The target is the signal recognition particle 19 kDa protein from a Thermoproteota archaeon.

Target sequence: MKVRDFIIIWPVYLEASLSRKEGRRVPLKIAIEKVKIEEIALAASQLNYKVEIIPDKAYPRCWWIKGCVKLYPKKEKKNDLLKKIAIRIKENRSKSILRHSFR

Starting nanobody, numbered sequentially along the chain, as is the target: QVQLQESGGGLVQPGGSLRLSCAASGSNFVLYEFGWYRQAPGKQREQVATINLGGSANYADSVKGRFTISRDNAKNTVYLQMNSLKPEDTAVYYCNAGMWVNGKRDKESWGQGTQVTVSS

Computed backbone of the complex, before any changes:
């Protein structure tokens, strides 16, 4: 049975190097430089979403950026979720830096 | 697709503990969901515990409270901590990996298994 309520997250939504015209949907202050699909998937799973990888789809106008994630179930507005995902990715990157920077 | 190698099995007395490890080689470890399964002689393979990308775990009722699954994304390794072991836990334990791709579970891999024997 197909789950009807889901959210699709494209990497361009969060990418700091892209303009809003190019697809960014979060403020630059919380956007992520060189965001990876695995970072989005991890963050979404930490926010208690089921995550499905769609590896071969290209975002319109940014065809060179491949892949997106599908999140289940839809339980909040997409823009609110995008901000949470971006913040979580920054937190995850910060923890990784702290773990390695003391070496 | 990842390749999986289990370790940590052995002979242990009832009430004892073991920690199983599942080393994964290959790319994209973070994107996989993992599980531990077991098969006793003459029985069907059964799910013991699973862990998703974000670290949320599920357990079979028979092991809940005694077993803990965990993952270490930096070491590409999944663990099963088994406490308060019972003779009924005797089985070959298998690590399993898969990810959700295009609406289905894909890139499934199984390890070769590690024997756990709980006996006096």
């Amino acid at each position: 049975m197909k789950v009807r309520d889901f959210i699709i997250i494209w990497p361009v939504y969060l990418e700091a190097s892209l303009s809003r015209k190019e697809g960014r949907r979060v403020p630059l202050k919380i956007a992520i430089e060189k965001v990876k699909i695995e970072e989005i998937a991890l963050a979404a799973s930490q926010l208690n979403y089921k995550v499905e990888i769609i590896p071969d789809k290209a975002y319109p106008r940014c065809w060179w950026i491949k892949g997106c994630v599908k999140l289940y179930p839809k339980k909040e507005k997409k823009n609110d979720l995008l901000k949470k995902i971006a913040i979580r990715i920054k937190e995850n990157r910060s923890k990784s830096i702290l773990r390695h920077s003391f070496r | 697709q990842v390749q999986l190698q289990e370790s940590g099995g052995g002979l242990v007395q009832p009430g004892g503990s073991l920690r199983l490890s599942c080393a994964a080689s290959g790319s994209n470890f973070v994107l996989y969901e993992f599980g531990w399964y077991r098969q006793a002689p003459g029985k069907q393979r059964e799910q013991v515990a699973t862990i998703n990308l974000g670290g949320s775990a599920n357990y079979a009722d028979s092991v809940k409270g005694r077993f803990t699954i965990s993952r270490d994304n930096a070491k590409n390794t999944v663990y099963l901590q088994m406490n308060s072991l019972k003779p009924e836990d005797t089985a070959v334990y298998y690590c399993n990996a898969g990810m959700w791709v295009n609406g289905k579970r894909d890139k499934e891999s199984w390890g070769q298994g590690t024997q756990v024997t709980v006996s006096s």

All the structures and binding effects described here come from prediction, and none from a lab experiment.

What happens if we swap the nanobody's Trp100 to Gln and Asn102 to Ile, both in CDR3?

Prediction: The effect is strongly negative compared with the starting design, our initial baseline. Trp100 rests against the target's Lys50 and Glu52, and both original residues form backbone-to-backbone hydrogen bonds with its Ile53, much as neighbouring strands do in a sheet. The mutant has no reliable placement on the target, and we can't tell which swap is responsible.

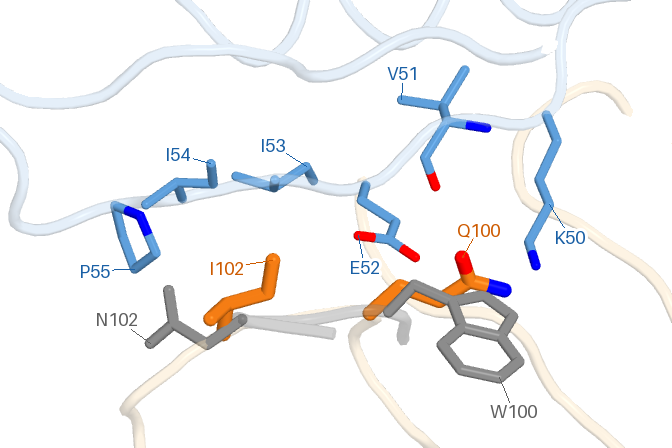
Trp100 to Gln and Asn102 to Ile beside target residues Lys50 to Pro55, with old side chains in gray, new ones in orange and the target in blue. In every panel, a dashed line is a polar contact in that particular model; the text goes by what most predictions agree on, which may be fewer bonds.

What about Asn28 to Val, in CDR1?

Prediction: This swap has a large negative effect. Asn28 only grazes the target's Glu38, yet with valine the model can't settle on a binding arrangement. So faint a contact doesn't explain the result, though a branched, greasy side chain might disturb the loop's shape.

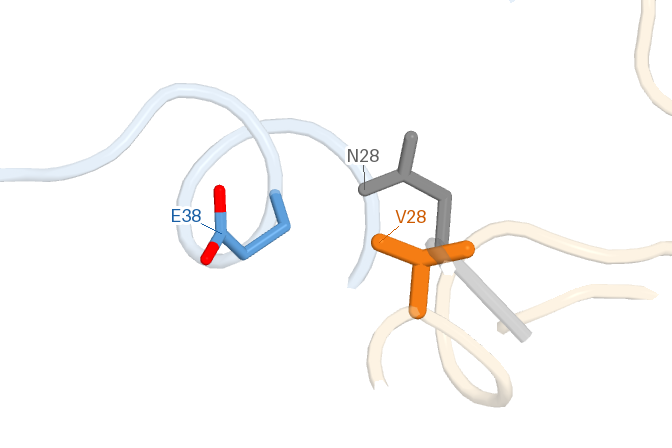
Asn28 to Val, near the target's Glu38.

How does Trp100 to Asn fare?

Prediction: The effect is positive, and this mutant becomes the baseline. Asn100 gives up tryptophan's contact with the target's Lys50 but keeps the contact with Glu52 and the backbone bond to Ile53. It also adds a hydrogen bond to the backbone of Val51, which suggests that a small amide suits this strand better than a bulky ring. Elsewhere, the nanobody's Val30, Leu31 and Leu53 gain contacts with the target's Glu38, Ile53 and Val51, respectively.

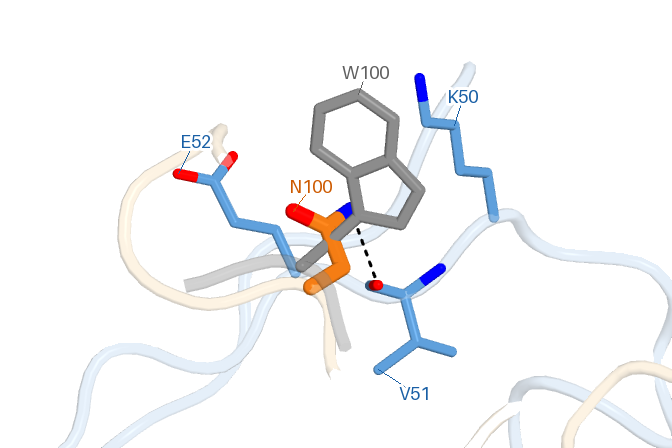
Trp100 to Asn, with the target's Lys50, Val51 and Glu52.

What if Gly54 goes to Tyr in CDR2, and Gly103 to His in CDR3?

Prediction: Together they are strongly negative. Both glycines make hydrogen bonds through their backbones, Gly54 to the target's Ser45 and Gly103 to its Glu52. The mutant yields no convincing complex. Glycine allows close approaches and unusual turns, so a ring at either site could be hard to accommodate.

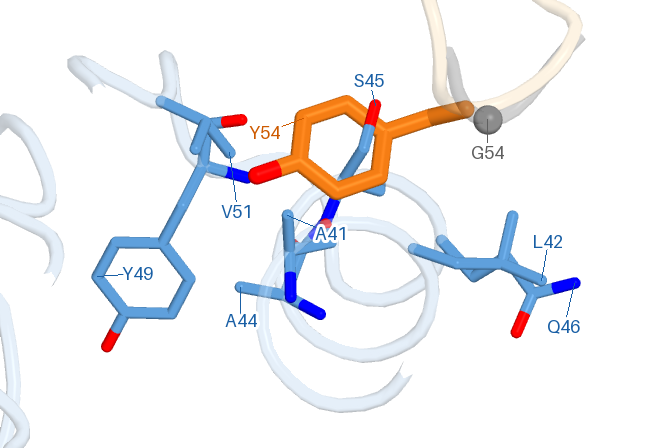
Gly54 to Tyr, laid onto the baseline's pose, near target residues including Leu42, Ser45 and Tyr49.

What does the nanobody's Asn102 to Pro do?

Prediction: The result is sharply negative. Asn102 pairs its backbone with that of the target's Ile53, while the proline mutant has no dependable pose. Proline lacks a backbone NH and restricts the chain's shape, and either feature could spoil that pairing.

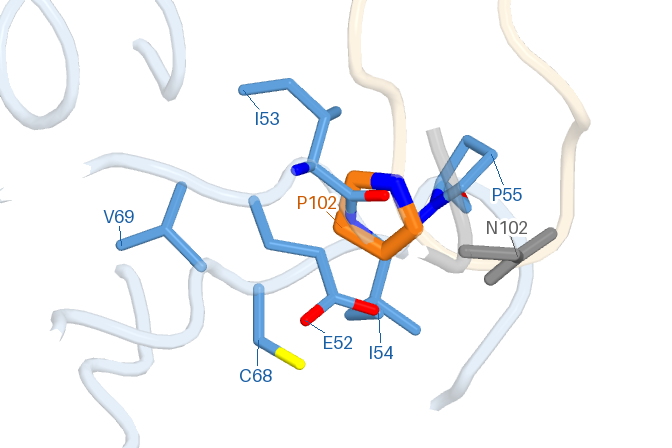
Asn102 to Pro, laid onto the baseline's pose, beside the target's Glu52, Ile53, Ile54 and Pro55.

And Asn100 to Ser, in the same loop?

Prediction: Its effect is strongly negative. Ser100 keeps the backbone bond to the target's Ile53 but loses both the hydrogen bond to Val51 and the contact with Glu52. Serine is polar too, but is probably too short to stand in for asparagine.

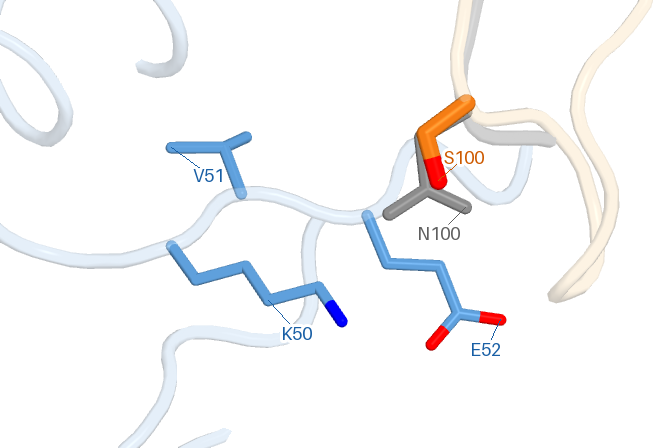
Asn100 to Ser, facing the target's Lys50, Val51 and Glu52.

How do two CDR1 swaps, Asn28 to Gln and Leu31 to Tyr, play out?

Prediction: The combined effect is negative. Gln28 loses asparagine's light touch on the target's Glu38. Tyr31 still lies against Glu38 but trades the target's Ile53 for Leu42, and the nanobody's Val30 loses its own contact with Glu38. The larger ring may shift how the loop sits, though its share of the cost is unclear.

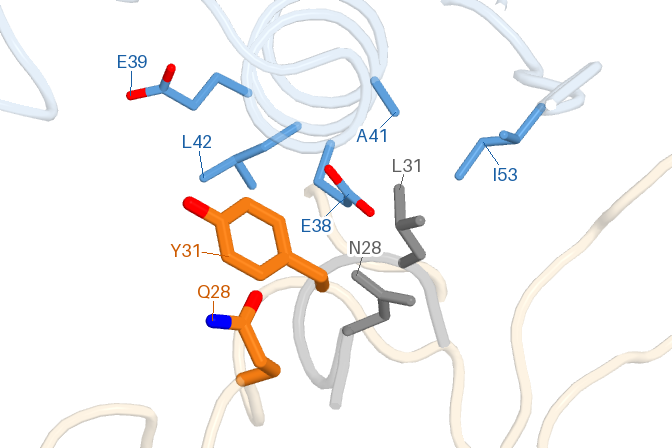
Asn28 to Gln and Leu31 to Tyr, with target residues including Glu38, Leu42 and Ile53.

What comes of changing the nanobody's Gly54 to Ser and Asn100 to Ala?

Prediction: We get a large negative effect. In the baseline, Gly54 hydrogen-bonds to the target's Ser45 and Asn100 to the backbone of its Val51. The mutant can't be placed with any certainty. Alanine has no side-chain group for the Val51 bond, a plausible cause, but the serine may contribute too.

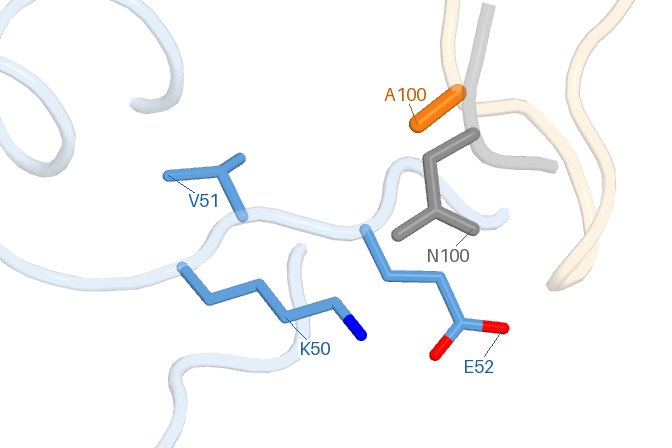
Asn100 to Ala, alongside the target's Lys50, Val51 and Glu52.

What about Asn52 to Val in CDR2, together with Asn102 to Arg in CDR3?

Prediction: The effect is positive, and both swaps join the baseline. Val52 just brushes the target's Ser45, as asparagine did. Arg102 keeps the backbone pairing with the target's Ile53, lies along Ile54 and forms a salt bridge with Asp56. A long, positively charged side chain suits that mix of greasy and acidic neighbours, so arginine is the likelier contributor, although it isn't tested alone. The gain comes even though the nanobody's Val30, Leu31 and Leu53 lose the extra contacts that arrived with Asn100.

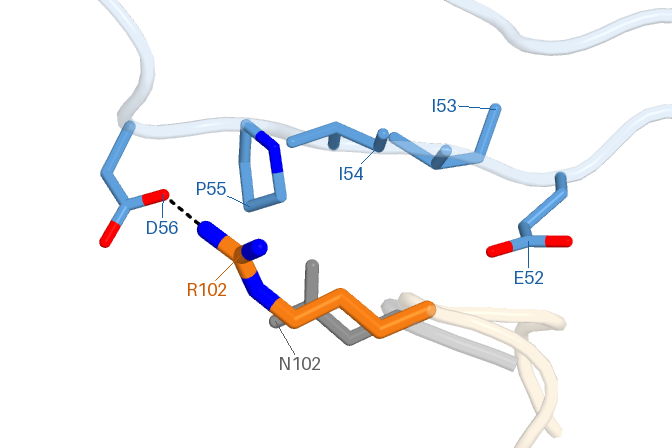
Asn102 to Arg, beside target residues Glu52 to Asp56.

How does Leu31 to Arg work out in CDR1?

Prediction: It is strongly negative. Leu31 sits against the target's Glu38, so an opposite charge might seem a natural partner, but no trustworthy pose emerges. The target's nonpolar Ala41 and Ile53 are also close by, and the spot may favor a compact hydrophobic group.

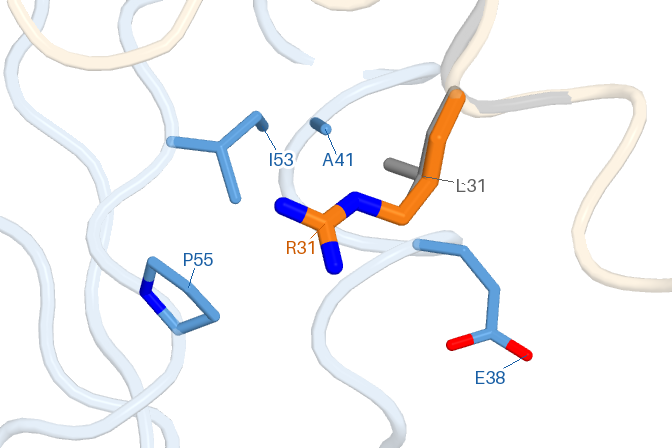
Leu31 to Arg, laid onto the baseline's pose, among the target's Glu38, Ala41, Ile53 and Pro55.

What happens with Asn100 to Leu in CDR3?

Prediction: A large negative effect follows. Like the original tryptophan, Leu100 leans on the target's Lys50 and Glu52 and keeps the backbone bond to Ile53. The nanobody's Arg102 even gains a backbone hydrogen bond to Glu52. But the bond to the target's Val51 is gone. Leucine is about the size of asparagine, so the comparison points to the amide's hydrogen bonding as what matters.

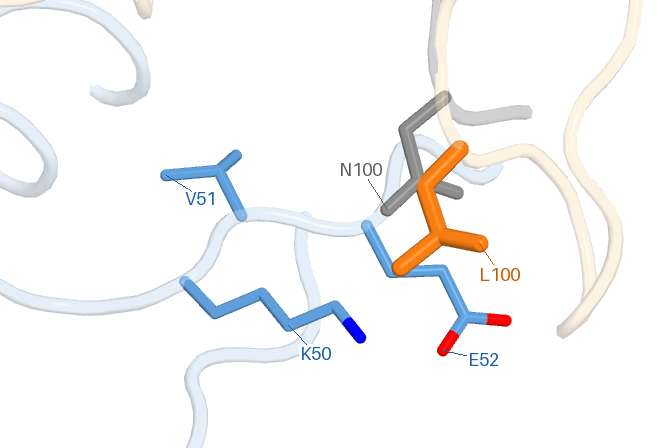
Asn100 to Leu, with the target's Lys50, Val51 and Glu52.

And the nanobody's Leu31 to His?

Prediction: Here the effect is heavily negative. Where leucine rests against the target's Glu38, histidine leaves the model without a credible complex. As with arginine, the likely problem is a polar side chain in a place that prefers a greasy one.

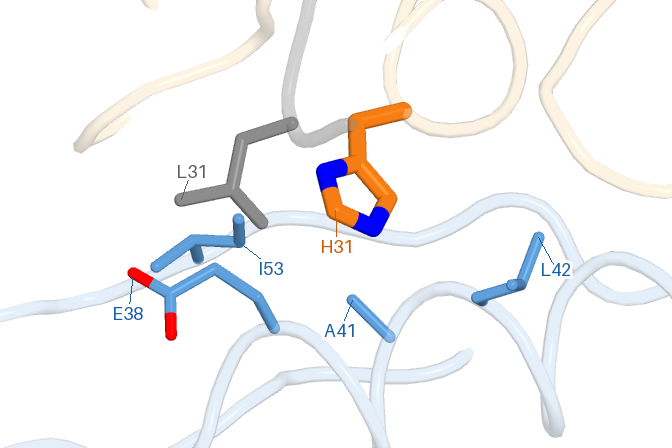
Leu31 to His, near the target's Glu38, Ala41, Leu42 and Ile53.

What if the nanobody's Leu53 goes to Met and its Asn100 to Asp?

Prediction: The pair has a strongly negative effect. Met53 keeps the contact with the target's Ala41 and adds Val51, while the nanobody's Leu31 regains the target's Ile53. Asp100 forms a salt bridge with Lys50 and still meets Glu52 and Ile53, but loses the hydrogen bond to Val51. Aspartate's charged side chain can't donate a hydrogen bond as asparagine's can, which may outweigh the additions, though methionine's part is unresolved.

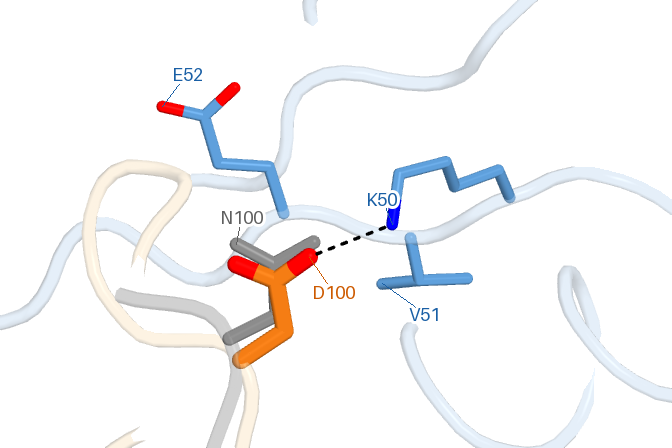
Asn100 to Asp, next to the target's Lys50, Val51 and Glu52.

How does the nanobody respond to Gly54 to Glu with Gly103 to Leu?

Prediction: The outcome is strongly negative. The glycines' backbone bonds to the target's Ser45 and Glu52 give way to a complex the model can't pin down. Both sites may have little room for a side chain, but neither glycine is ever swapped alone.

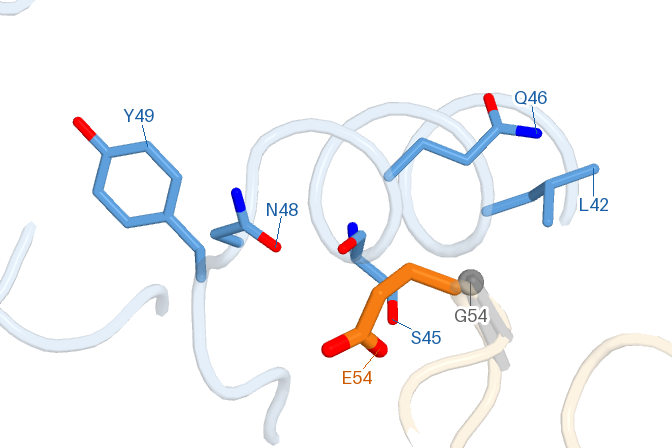
Gly54 to Glu, laid onto the baseline's pose, near target residues including Ser45, Gln46 and Asn48.

What do Asn28 to Arg in CDR1 and Val101 to Ile in CDR3 bring?

Prediction: Their effect is positive, making this mutant the baseline. Arg28 turns a marginal contact with the target's Glu38 into a salt bridge, having both the reach and the charge for it. Ile101 sits against the target's Pro55 as valine did, with slightly more hydrophobic bulk, and the nanobody's Leu31 recovers its contact with the target's Ile53. The salt bridge is an appealing explanation, but either swap could be helping.

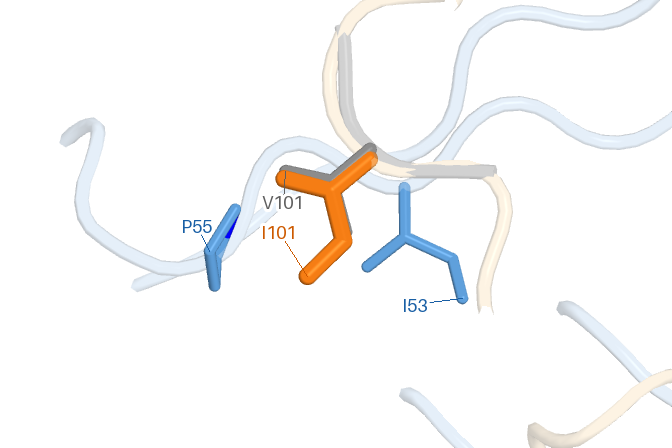
Val101 to Ile, with the target's Ile53 and Pro55.

What about Ser56 to Arg in CDR2, plus Lys107 to Arg in CDR3?

Prediction: The effect is roughly neutral, so the baseline stays. Ser56 skims the target's Asn48, and Arg56 skims both Asn48 and Tyr49. Lys107 has no consistent partner, while Arg107 just reaches the target's Pro55. Neither arginine forms a salt bridge, and such glancing contacts seem to add little.

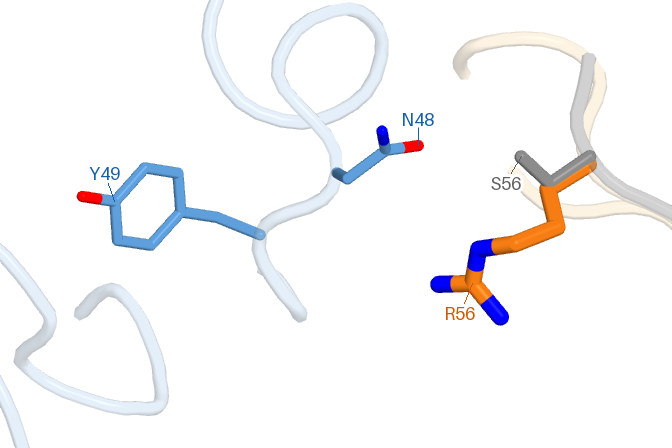
Ser56 to Arg, near the target's Asn48 and Tyr49.

How do the nanobody's Val30 to Leu and Asn100 to Asp fare together?

Prediction: They have a large negative effect. Leu30 contacts the target's Glu38 where valine met Leu42. Asp100 again trades the Val51 hydrogen bond for a salt bridge with the target's Lys50, and here its charge sits close to the like charge of Glu52. The nanobody's Arg102 also loses contact with the target's Ile54. Aspartate is the common thread with the Met53 mutant, making it the main suspect without clearing Leu30.

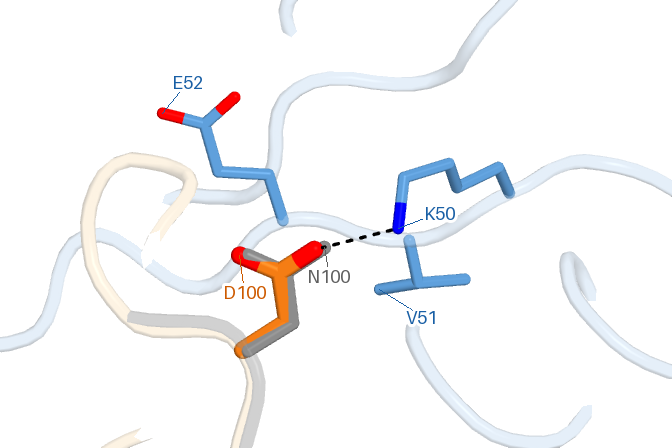
Asn100 to Asp, shown with the target's Lys50, Val51 and Glu52.

What happens with Asp106 to Glu and Lys107 to Arg, both in CDR3?

Prediction: There is essentially no change, and neither swap is kept. Position 106 makes no lasting target contact with either side chain, and Arg107 again only grazes the target's Pro55. Both swaps preserve charge on the fringe of the interface, which fits the neutral result.

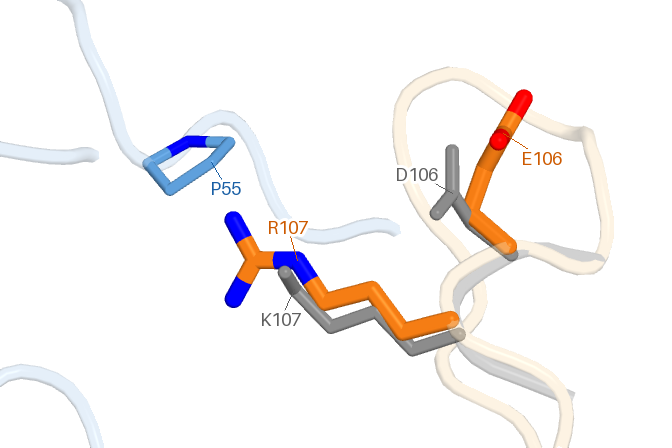
Asp106 to Glu and Lys107 to Arg, with the target's Pro55.

The best design overall carries Asn28 to Arg, Asn52 to Val, Trp100 to Asn, Val101 to Ile and Asn102 to Arg. Its predicted binding is far better than the starting nanobody's, and its interface is modelled with confidence.

Final sequence: QVQLQESGGGLVQPGGSLRLSCAASGSRFVLYEFGWYRQAPGKQREQVATIVLGGSANYADSVKGRFTISRDNAKNTVYLQMNSLKPEDTAVYYCNAGMNIRGKRDKESWGQGTQVTVSS

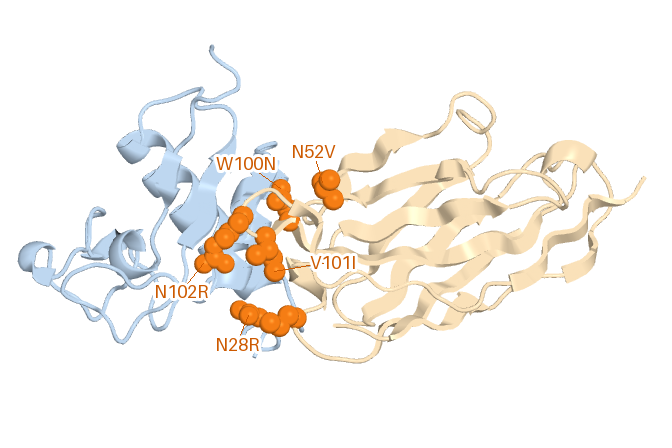
The whole final complex, with the target in pale blue, the nanobody in pale orange and the side chains that differ from the start as orange spheres.

So what does this target want from a binder? The predictions favor a CDR3 that runs along the target's strand, with nanobody positions 100 and 102 pairing backbone to backbone with its Ile53. The clearest preference is for asparagine at 100, the only residue tried there that hydrogen-bonds to the target's Val51 backbone. Next come a branched hydrophobic residue at 101, against the target's Pro55, and arginine at 102, along its Ile54. That arginine's salt bridge to the target's Asp56 doesn't appear in the final model, so it is a less certain asset.

On the target's helix, the predictions favor the nanobody's Arg28 pairing with Glu38, its Val30 against Leu42 and its Leu53 against Ala41. Leu31 lies between the target's Glu38 and Ile53. The nanobody's Gly54 and Gly103, whose backbones bond to the target's Ser45 and Glu52, look safest left alone, though that evidence comes from paired swaps.

In the nanobody, the predictions argue against valine at 28, arginine or histidine at 31, proline at 102, and anything at 100 that gives up the bond to the target's Val51, even in exchange for a salt bridge.